# Side-chain substitutions in an antibody Fv against a DUF732 protein

The target was a DUF732 domain-containing protein from Mycobacteriaceae.

Target sequence: MAVSLGVLTGAQPAWADMTQEDYKFLTTLESIGWTIHDPAVLISQGHMVCNEGLAHGVSWLEMRSTLMGYGYSRDDASLLIHNAVLAYCPTYSHVSDEIYEDLMGGGR

Starting Fv, with heavy chain (HC) and light chain (LC) each numbered sequentially: VH: EVQLQQSGAELVRPGALVKLSCKASGFDITIYTMHWVKQRPEQGLELIGWIRPKKGRIIYDPKFQDKASITADTSSNTAYLQLSSLTSEDTAVYYCARSYSTGIAYWGQGTTLTVSS VL: DIKMTQSPSSMSASLGESVTITCKASRDGGYWRSWYQQKPWKSPKTLIYYLSNLFDGVPSRFSGSGSGQDYSLTISSLESDDTATYYCLQVYRYLMTFGSGTKLELK

Predicted structure:
């Protein structure tokens, strides 16, 4: 049970409202070594990447800058965007390839 | 729907040159990575190389650097693999495939190349 | 470049059993790891991408996991349709290395 600490009787509204995509987003981040302190905030930021960002023509580099303003490192912001695309907007999967090249090249 | 339609089987003589095609539909190859993969039964699957047309980037596995030439025509949404100086070792099925999350995910049906004297 | 060791090379298993296929990379290439199923005379079918994510239409009885140099594909509740050859893939820098394959036969 990946979220057993959040599964107390009657104390799990985040689970009751989580979509399958939200579950995928969080569990993938955990599988690559992230410690998730506030799932609701992270889910909100993942949705923002897709719904307020990519869907409106905002570049992933601009979104990375925004996430870095929230306190994420450059690499963590990049991985957040990558995983948000996987979970919430896979039609933008070409962005994941761009992010990978940037991570490999130490890009911009 | 993402689809990759590859050109038909080829029977060629040693020393010849062949150009295989992979026509994409349901997406724009300009912004995706298109891979070419060789399969012989005894050696399994081998990456030949890939192209990302938007960036002008072409990468070859070192084993294929002097054998393969990968190109794309974005106006026809088609990727190409050219193989030169053919030998019996080039007899294989050749797949094109599109990237998904930095892996290979959408596969063409394959093109059988037979090099026979 | 990365050398891949995939094991076993072949195996037999009964319907309803669970099997695990492993790949070991010569170095830790990160989590850009995939698994493929291939049946005779067919192109490969993508099962798993980015370590543990199921590709569209793939049943949940397939699962991927691993860390460091080692990763695996587990197939639970085997069905006769699972008779196939399975390949792993590791992406490292700008290149990709496939495992040598595991041939799975069901009885």
């Amino acid at each position: 049970m990946a979220v057993s600490l959040g599964v107390l009787t009657g104390a799990q509204p985040a689970w009751a409202d989580m979509t399958q995509e939200d579950y995928k987003f969080l569990t993938t981040l955990e599988s690559i070594g992230w410690t998730i302190h506030d799932p609701a905030v992270l889910i909100s930021q993942g949705h923002m990447v897709c719904n307020e960002g990519l869907a409106h023509g905002v570049s992933w580099l601009e979104m990375r800058s925004t996430l870095m303003g929230y306190g994420y490192s450059r690499d963590d912001a990049s991985l957040l965007i990558h995983n948000a695309v996987l979970a919430y907007c896979p039609t933008y999967s070409h962005v994941s390839d761009e992010i990978y090249e940037d991570l490999m090249g130490g890009g911009r | 729907e993402v689809q990759l339609q590859q050109s038909g089987a080829e029977l060629v003589r040693p020393g010849a040159l062949v150009k295989l095609s992979c026509k994409a539909s349901g997406f724009d190859i300009t912004i995706y990575t298109m891979h070419w993969v060789k399969q012989r039964p005894e050696q399994g699957l081998e990456l030949i190389g890939w192209i990302r047309p938007k960036k002008g980037r072409i990468i070859y596995d070192p084993k294929f650097q002097d054998k393969a030439s990968i190109t794309a025509d974005t106006s026809s949404n088609t990727a190409y693999l050219q193989l030169s100086s053919l030998t019996s070792e080039d007899t294989a099925v050749y797949y094109c495939a599109r990237s998904y999350s930095t892996g290979i995910a959408y596969w063409g049906q394959g093109t059988t190349l037979t090099v026979s004297s | 470049d990365i050398k891949m060791t995939q094991s076993p090379s072949s195996m037999s298993a009964s319907l309803g059993e669970s099997v695990t296929i492993t790949c070991k990379a010569s170095r830790d290439g990160g989590y850009w790891r995939s698994w493929y199923q291939q049946k005779p005379w067919k192109s490969p079918k993508t099962l798993i991408y980015y370590l543990s994510n199921l590709f569209d239409g793939v049943p949940s009885r397939f699962s991927g996991s691993g860390s460091g140099q080692d990763y695996s594909l587990t197939i639970s509740s085997l069905e006769s349709d699972d008779t196939a050859t399975y390949y792993c893939l590791q992406v490292y820098r700008y290149l990709m290395t496939f495992g040598s394959g595991t041939k799975l036969e069901l009885k």

All structures and effects on binding described here came from computation, not from measurement.

## Design 1

HC R98Y, HC Y100G and LC Y92H together gave a much poorer predicted binder than the starting Fv, which remained the template. HC Y100 had rested against target S93, while HC R98 and LC Y92 only grazed target S93 and Y100, respectively. The variant could not be placed reliably on the target. Glycine may have loosened CDR-H3, but the three effects could not be separated.

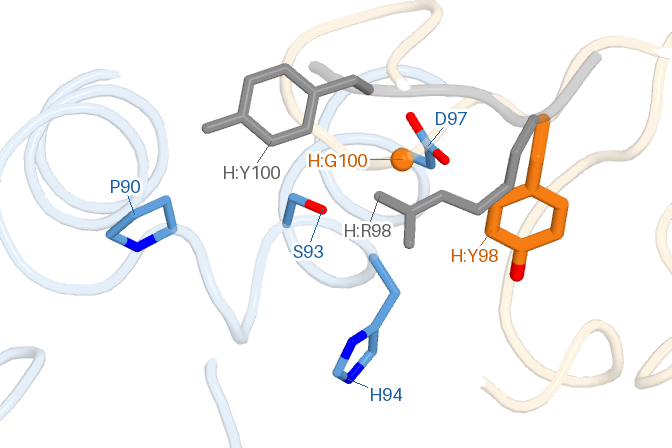
HC Y100G and R98Y overlaid on the template's pose near target P90, S93, H94 and D97, with old side chains gray, new ones orange and target residues blue. Here and below, any dashes link polar atoms that lie close in one sampled model; some don't hold up in repeat predictions, and the text doesn't count them.

## Design 2

HC T102S was expected to help, and this design became the template. Serine kept both interactions of the CDR-H3 threonine: a backbone hydrogen bond to target D97 and packing against target Y100. Elsewhere, HC S101 replaced LC Y50 against target L86, LC W32 reached target L79, and LC Y94 met target E101. Removing the methyl group may have let the neighboring loops settle differently.

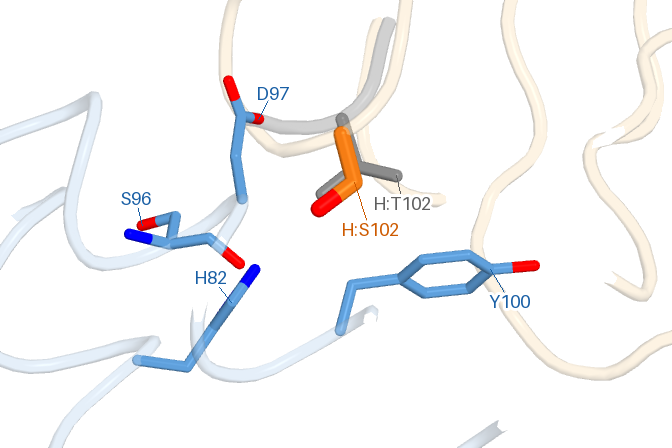
HC T102S with target H82, S96, D97 and Y100.

## Design 3

Combining HC R52T, LC W32Y and LC V91F was expected to hurt badly. In the template, HC R52 formed salt bridges with target E98 and E101, LC W32 lay against target L79, Y100 and L103, and LC V91 also touched target Y100. No dependable pose emerged. The lost charge, the smaller ring at LC 32 and the added bulk at LC 91 were all possible causes.

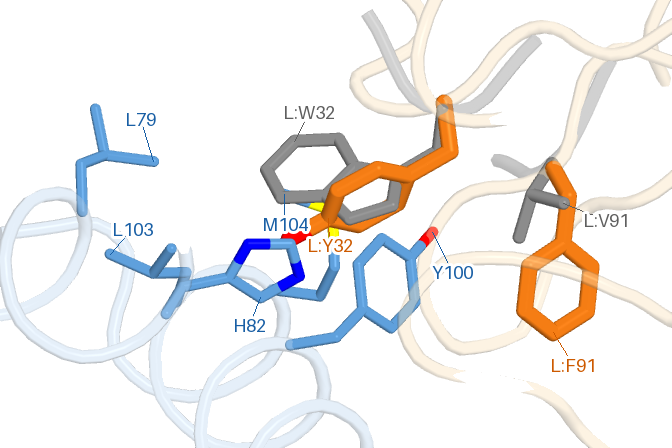
LC W32Y and V91F overlaid on the template's pose, with target L79, H82, Y100, L103 and M104.

## Design 4

The design carrying HC Y32D, HC Y100H and LC Y50T was a far poorer predicted binder. Each substitution removed an interface tyrosine: HC Y32 had packed against target H94, HC Y100 against target S93, and LC Y50 across target T28, I32 and H82. Losing so much aromatic surface plausibly mattered, though the new complex was too uncertain to interpret.

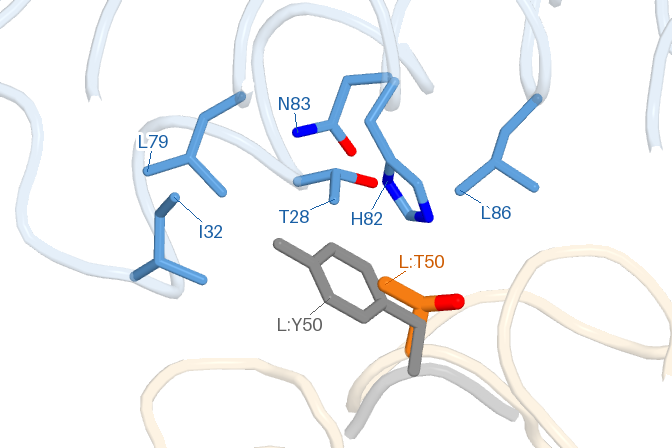
LC Y50T with target T28, I32, L79, H82, N83 and L86.

## Design 5

HC I104P, LC G29A and LC Y31F produced a better predicted binder, and all three were carried forward. In CDR-L1, F31 kept the tyrosine's packing against target I32, and A29 brushed target M104, where glycine had made no lasting contact. HC 104 had no steady contact with the target as either residue.

HC S101 and LC W32 gained hydrogen bonds to target H82, and LC Y50 packed against target N83. Introducing proline and removing glycine both restrict a backbone, so the loops may have been better organized, but no single substitution could be credited.

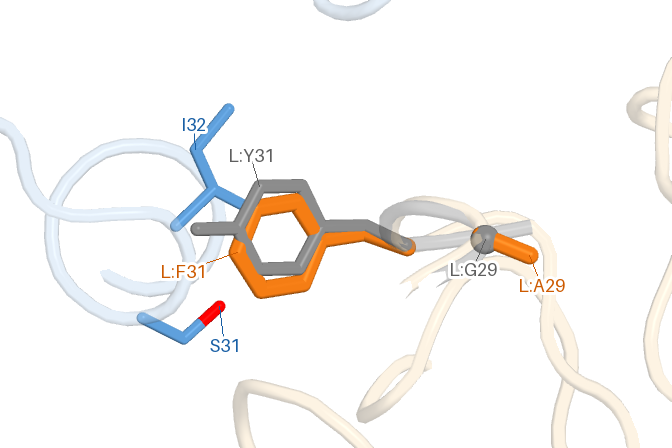
LC Y31F and G29A with target S31 and I32.

## Design 6

On its own, HC S99D made a much poorer predicted binder. This CDR-H3 serine had hydrogen-bonded to target D97, and with aspartate there the Fv found no convincing pose. The likely reason was that a hydroxyl able to donate to the target's carboxylate had become a second carboxylate, turning a hydrogen bond into repulsion.

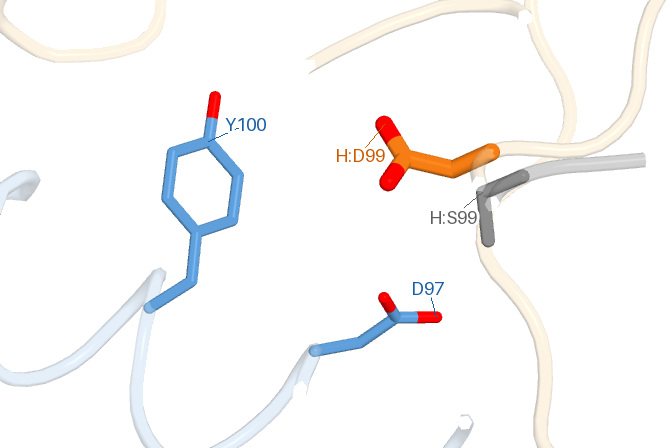
HC S99D with target D97 and Y100.

## Design 7

LC S52P was expected to hurt. The CDR-L2 serine had hydrogen-bonded to target S31, whereas proline only skimmed that residue, and neighboring LC L51 lost its packing there too. Proline has neither a hydroxyl nor a backbone NH, and in this pose it apparently offered nothing in exchange.

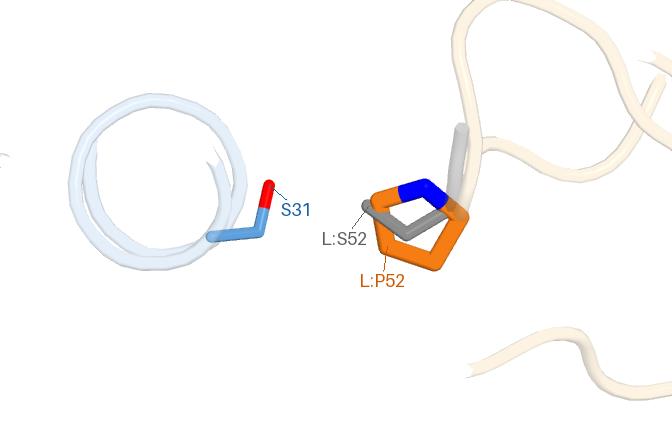
LC S52P with target S31.

## Design 8

With HC I31N, the Fv was a poorer predicted binder. Both side chains packed against target H94 from CDR-H1, so the contacts alone did not explain the difference. A nonpolar side chain may simply have suited the histidine ring better than an amide, which is costlier to strip of water.

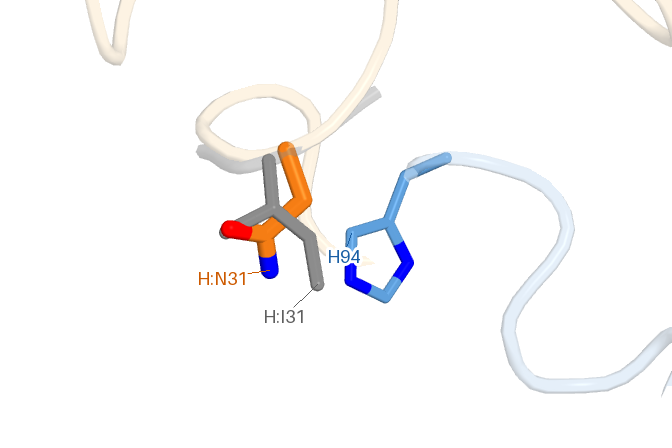
HC I31N with target H94.

## Design 9

Together, HC I31L, R52F and Y100R were expected to hurt severely. In the template, HC I31 touched target H94, HC R52 packed against target D97 and paired with E101, and HC Y100 covered target L86, P90 and S93. The variant had no trustworthy pose. Arginine may have been a poor match for the largely nonpolar patch under HC Y100, but that substitution was not tested alone.

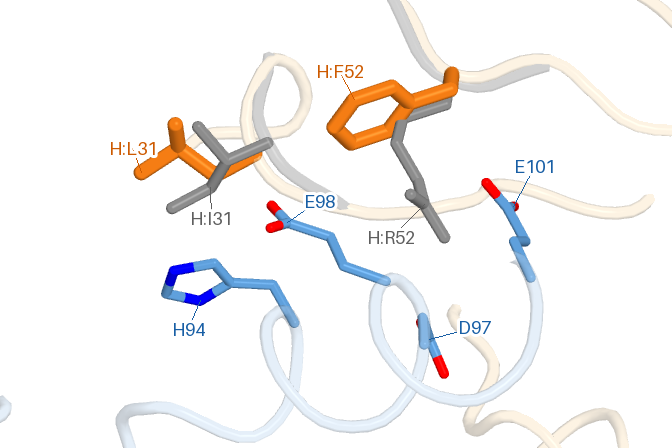
HC R52F and I31L overlaid on the template's pose, with target H94, D97, E98 and E101.

## Design 10

HC I31L, HC R57K and LC S52P yielded a poorer predicted binder. Leucine kept the contact with target H94, but lysine in CDR-H2 failed to preserve arginine's salt bridge to target E101, and proline again gave up the hydrogen bond to target S31. The backbone bond to target D97 passed from HC S102 to HC S101, and LC W32 lost its bond to target H82. Given design 7, the proline probably contributed to the decline.

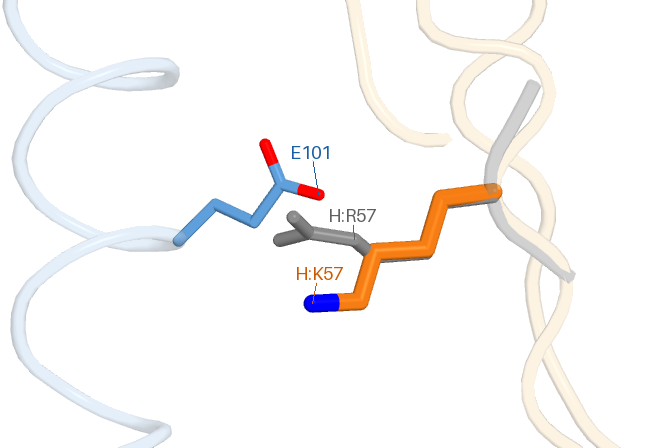
HC R57K with target E101, the template overlaid on the variant's pose.

## Design 11

HC K55R, HC Y100F and LC F31H left predicted binding about the same, and the template was kept. Phenylalanine covered target L86, P90 and S93 as tyrosine had, and histidine still lay against target I32. Neither residue at HC 55 engaged the target steadily. A ring seemed sufficient at the two contacting positions, with the hydroxyl of HC Y100 apparently dispensable.

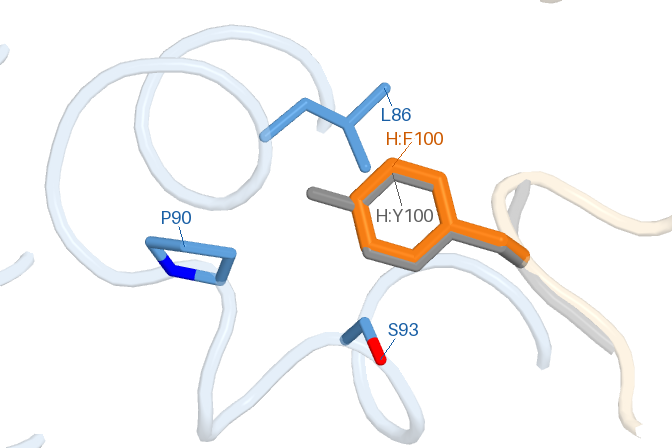
HC Y100F with target L86, P90 and S93.

## Design 12

The single substitution HC I31Q was expected to hurt. Glutamine still packed against target H94, but other contacts rearranged. HC R52 and K54 gained salt bridges to target E98, while HC R57 lost its bridge to target E101 and LC W32 its hydrogen bond to target H82. With both amides faring worse than isoleucine, HC 31 appeared to prefer a nonpolar residue in this pose.

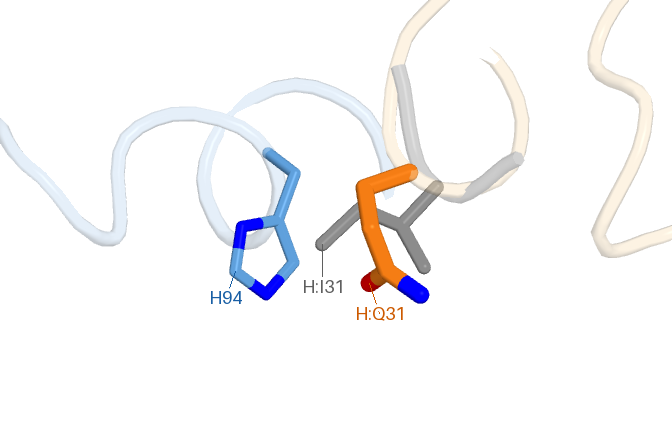
HC I31Q with target H94.

## Design 13

LC Y50L made little difference to predicted binding and was not adopted. Leucine held on to target T28 and H82 but lost the tyrosine's contacts with target I32 and N83. LC W32 gained packing against target H82, while HC S101 lost its hydrogen bond there. A smaller hydrophobic side chain thus seemed adequate at this CDR-L2 position.

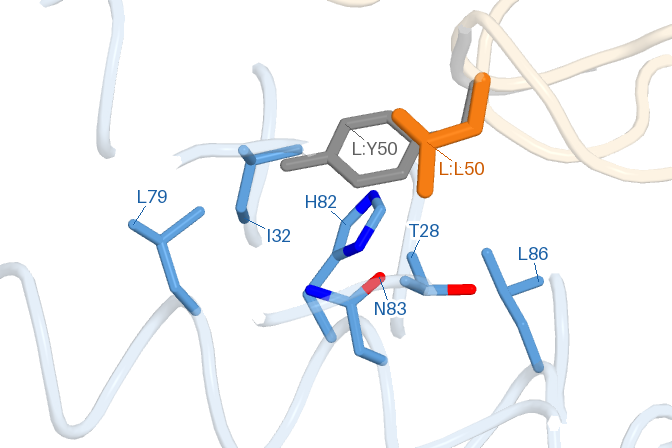
LC Y50L with target T28, I32, L79, H82, N83 and L86.

## Design 14

HC R52F, LC S52P and LC Y94P gave a much better predicted binder, which became the template. HC F52 packed against target E101 in place of arginine's salt bridge. LC P52 lay against target T28, where serine had bonded to target S31. In CDR-L3, P94 only grazed target M104, giving up tyrosine's packing against target E101 and its hydrogen bonds to target R108 and the G106 backbone.

The pose also shifted. HC T33 now packed against target Y100, HC H35 hydrogen-bonded to it, and HC Y32 met target D97, while HC I31 left target H94 and HC Y100 left target L86. The closer grip on target Y100 may have outweighed the lost polar bonds. HC R52F and LC S52P had both appeared in poorer designs, so their effects probably depended on context. LC Y94P was the only new substitution, but it was never tried alone.

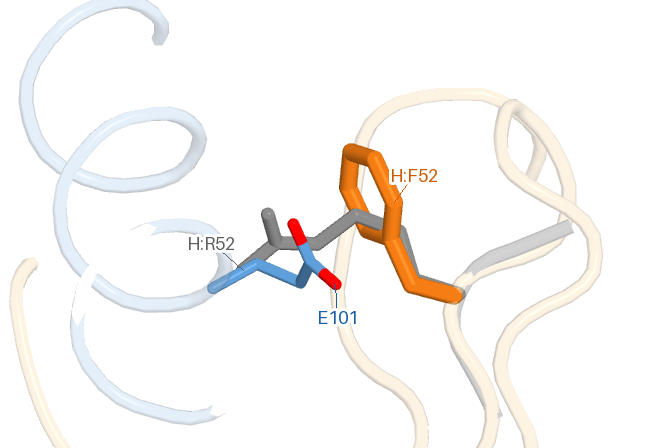
HC R52F with target E101, the preceding template overlaid on the variant's pose.

## Design 15

HC S101M, LC L51F and LC R93W were expected to hurt greatly. HC S101 had made backbone hydrogen bonds to target H82 and D97, and LC L51 had made one to target S31. LC R93 had paired with target D75, bonded to the backbone of target L103, and lain along target L103 and M104. No reliable complex was obtained. Larger side chains may have crowded the close backbone approaches, and tryptophan could not supply arginine's charge.

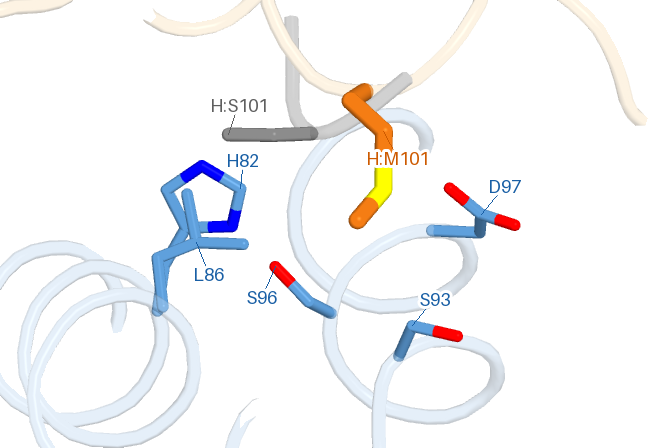
HC S101M with target H82, L86, S93, S96 and D97.

## The final design

Design 14 was the best overall and a much better predicted binder than the starting Fv, with a confidently modelled interface. It carried HC R52F, T102S and I104P, together with LC G29A, Y31F, S52P and Y94P.

Final sequence: VH: EVQLQQSGAELVRPGALVKLSCKASGFDITIYTMHWVKQRPEQGLELIGWIFPKKGRIIYDPKFQDKASITADTSSNTAYLQLSSLTSEDTAVYYCARSYSSGPAYWGQGTTLTVSS VL: DIKMTQSPSSMSASLGESVTITCKASRDAGFWRSWYQQKPWKSPKTLIYYLPNLFDGVPSRFSGSGSGQDYSLTISSLESDDTATYYCLQVYRPLMTFGSGTKLELK

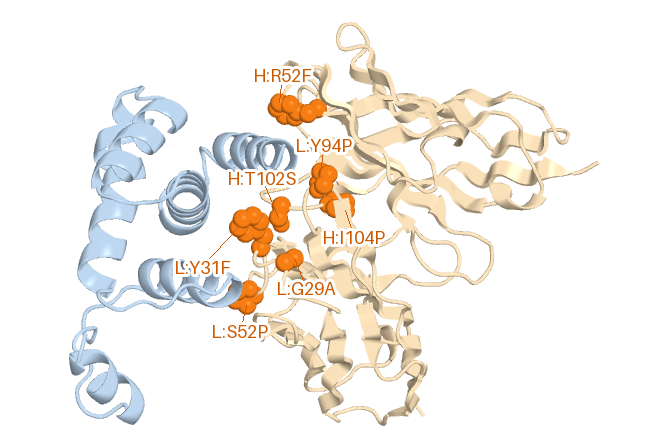
The whole final complex, with the target pale blue, the binder pale orange and side chains that differ from the start as orange spheres.

## What the predictions favored

The predictions favored small polar residues in CDR-H3 facing target D97 and H82. Single substitutions gave the clearest evidence: serine was preferred to threonine at HC 102, and strongly preferred to aspartate at HC 99, where a negative charge was the thing to avoid.

Around target Y100, L103 and M104, the favored design used mostly aromatic and nonpolar side chains, including LC W32, LC V91 and HC W50, with HC T33 and H35 closing around the tyrosine. Basic residues met the surrounding acids: HC K54, K55 and R57 faced target E98, E101 and D102, and LC R93 faced target D75. These roles rested on the modelled contacts, as none of these positions was varied alone.

Against target T28 and H82, LC 50 accepted tyrosine or leucine. Other preferences appeared tied to the pose. Before the shift, amides at HC 31 and a lone proline at LC 52 were expected to hurt, yet afterward HC 31 had left target H94 and the proline had a packing partner. The predictions disfavored combinations that stripped several interface tyrosines, or that enlarged HC S101 and LC L51 while removing LC R93. They did allow a salt bridge and some hydrogen bonds to be given up in a design that enclosed target Y100 more fully.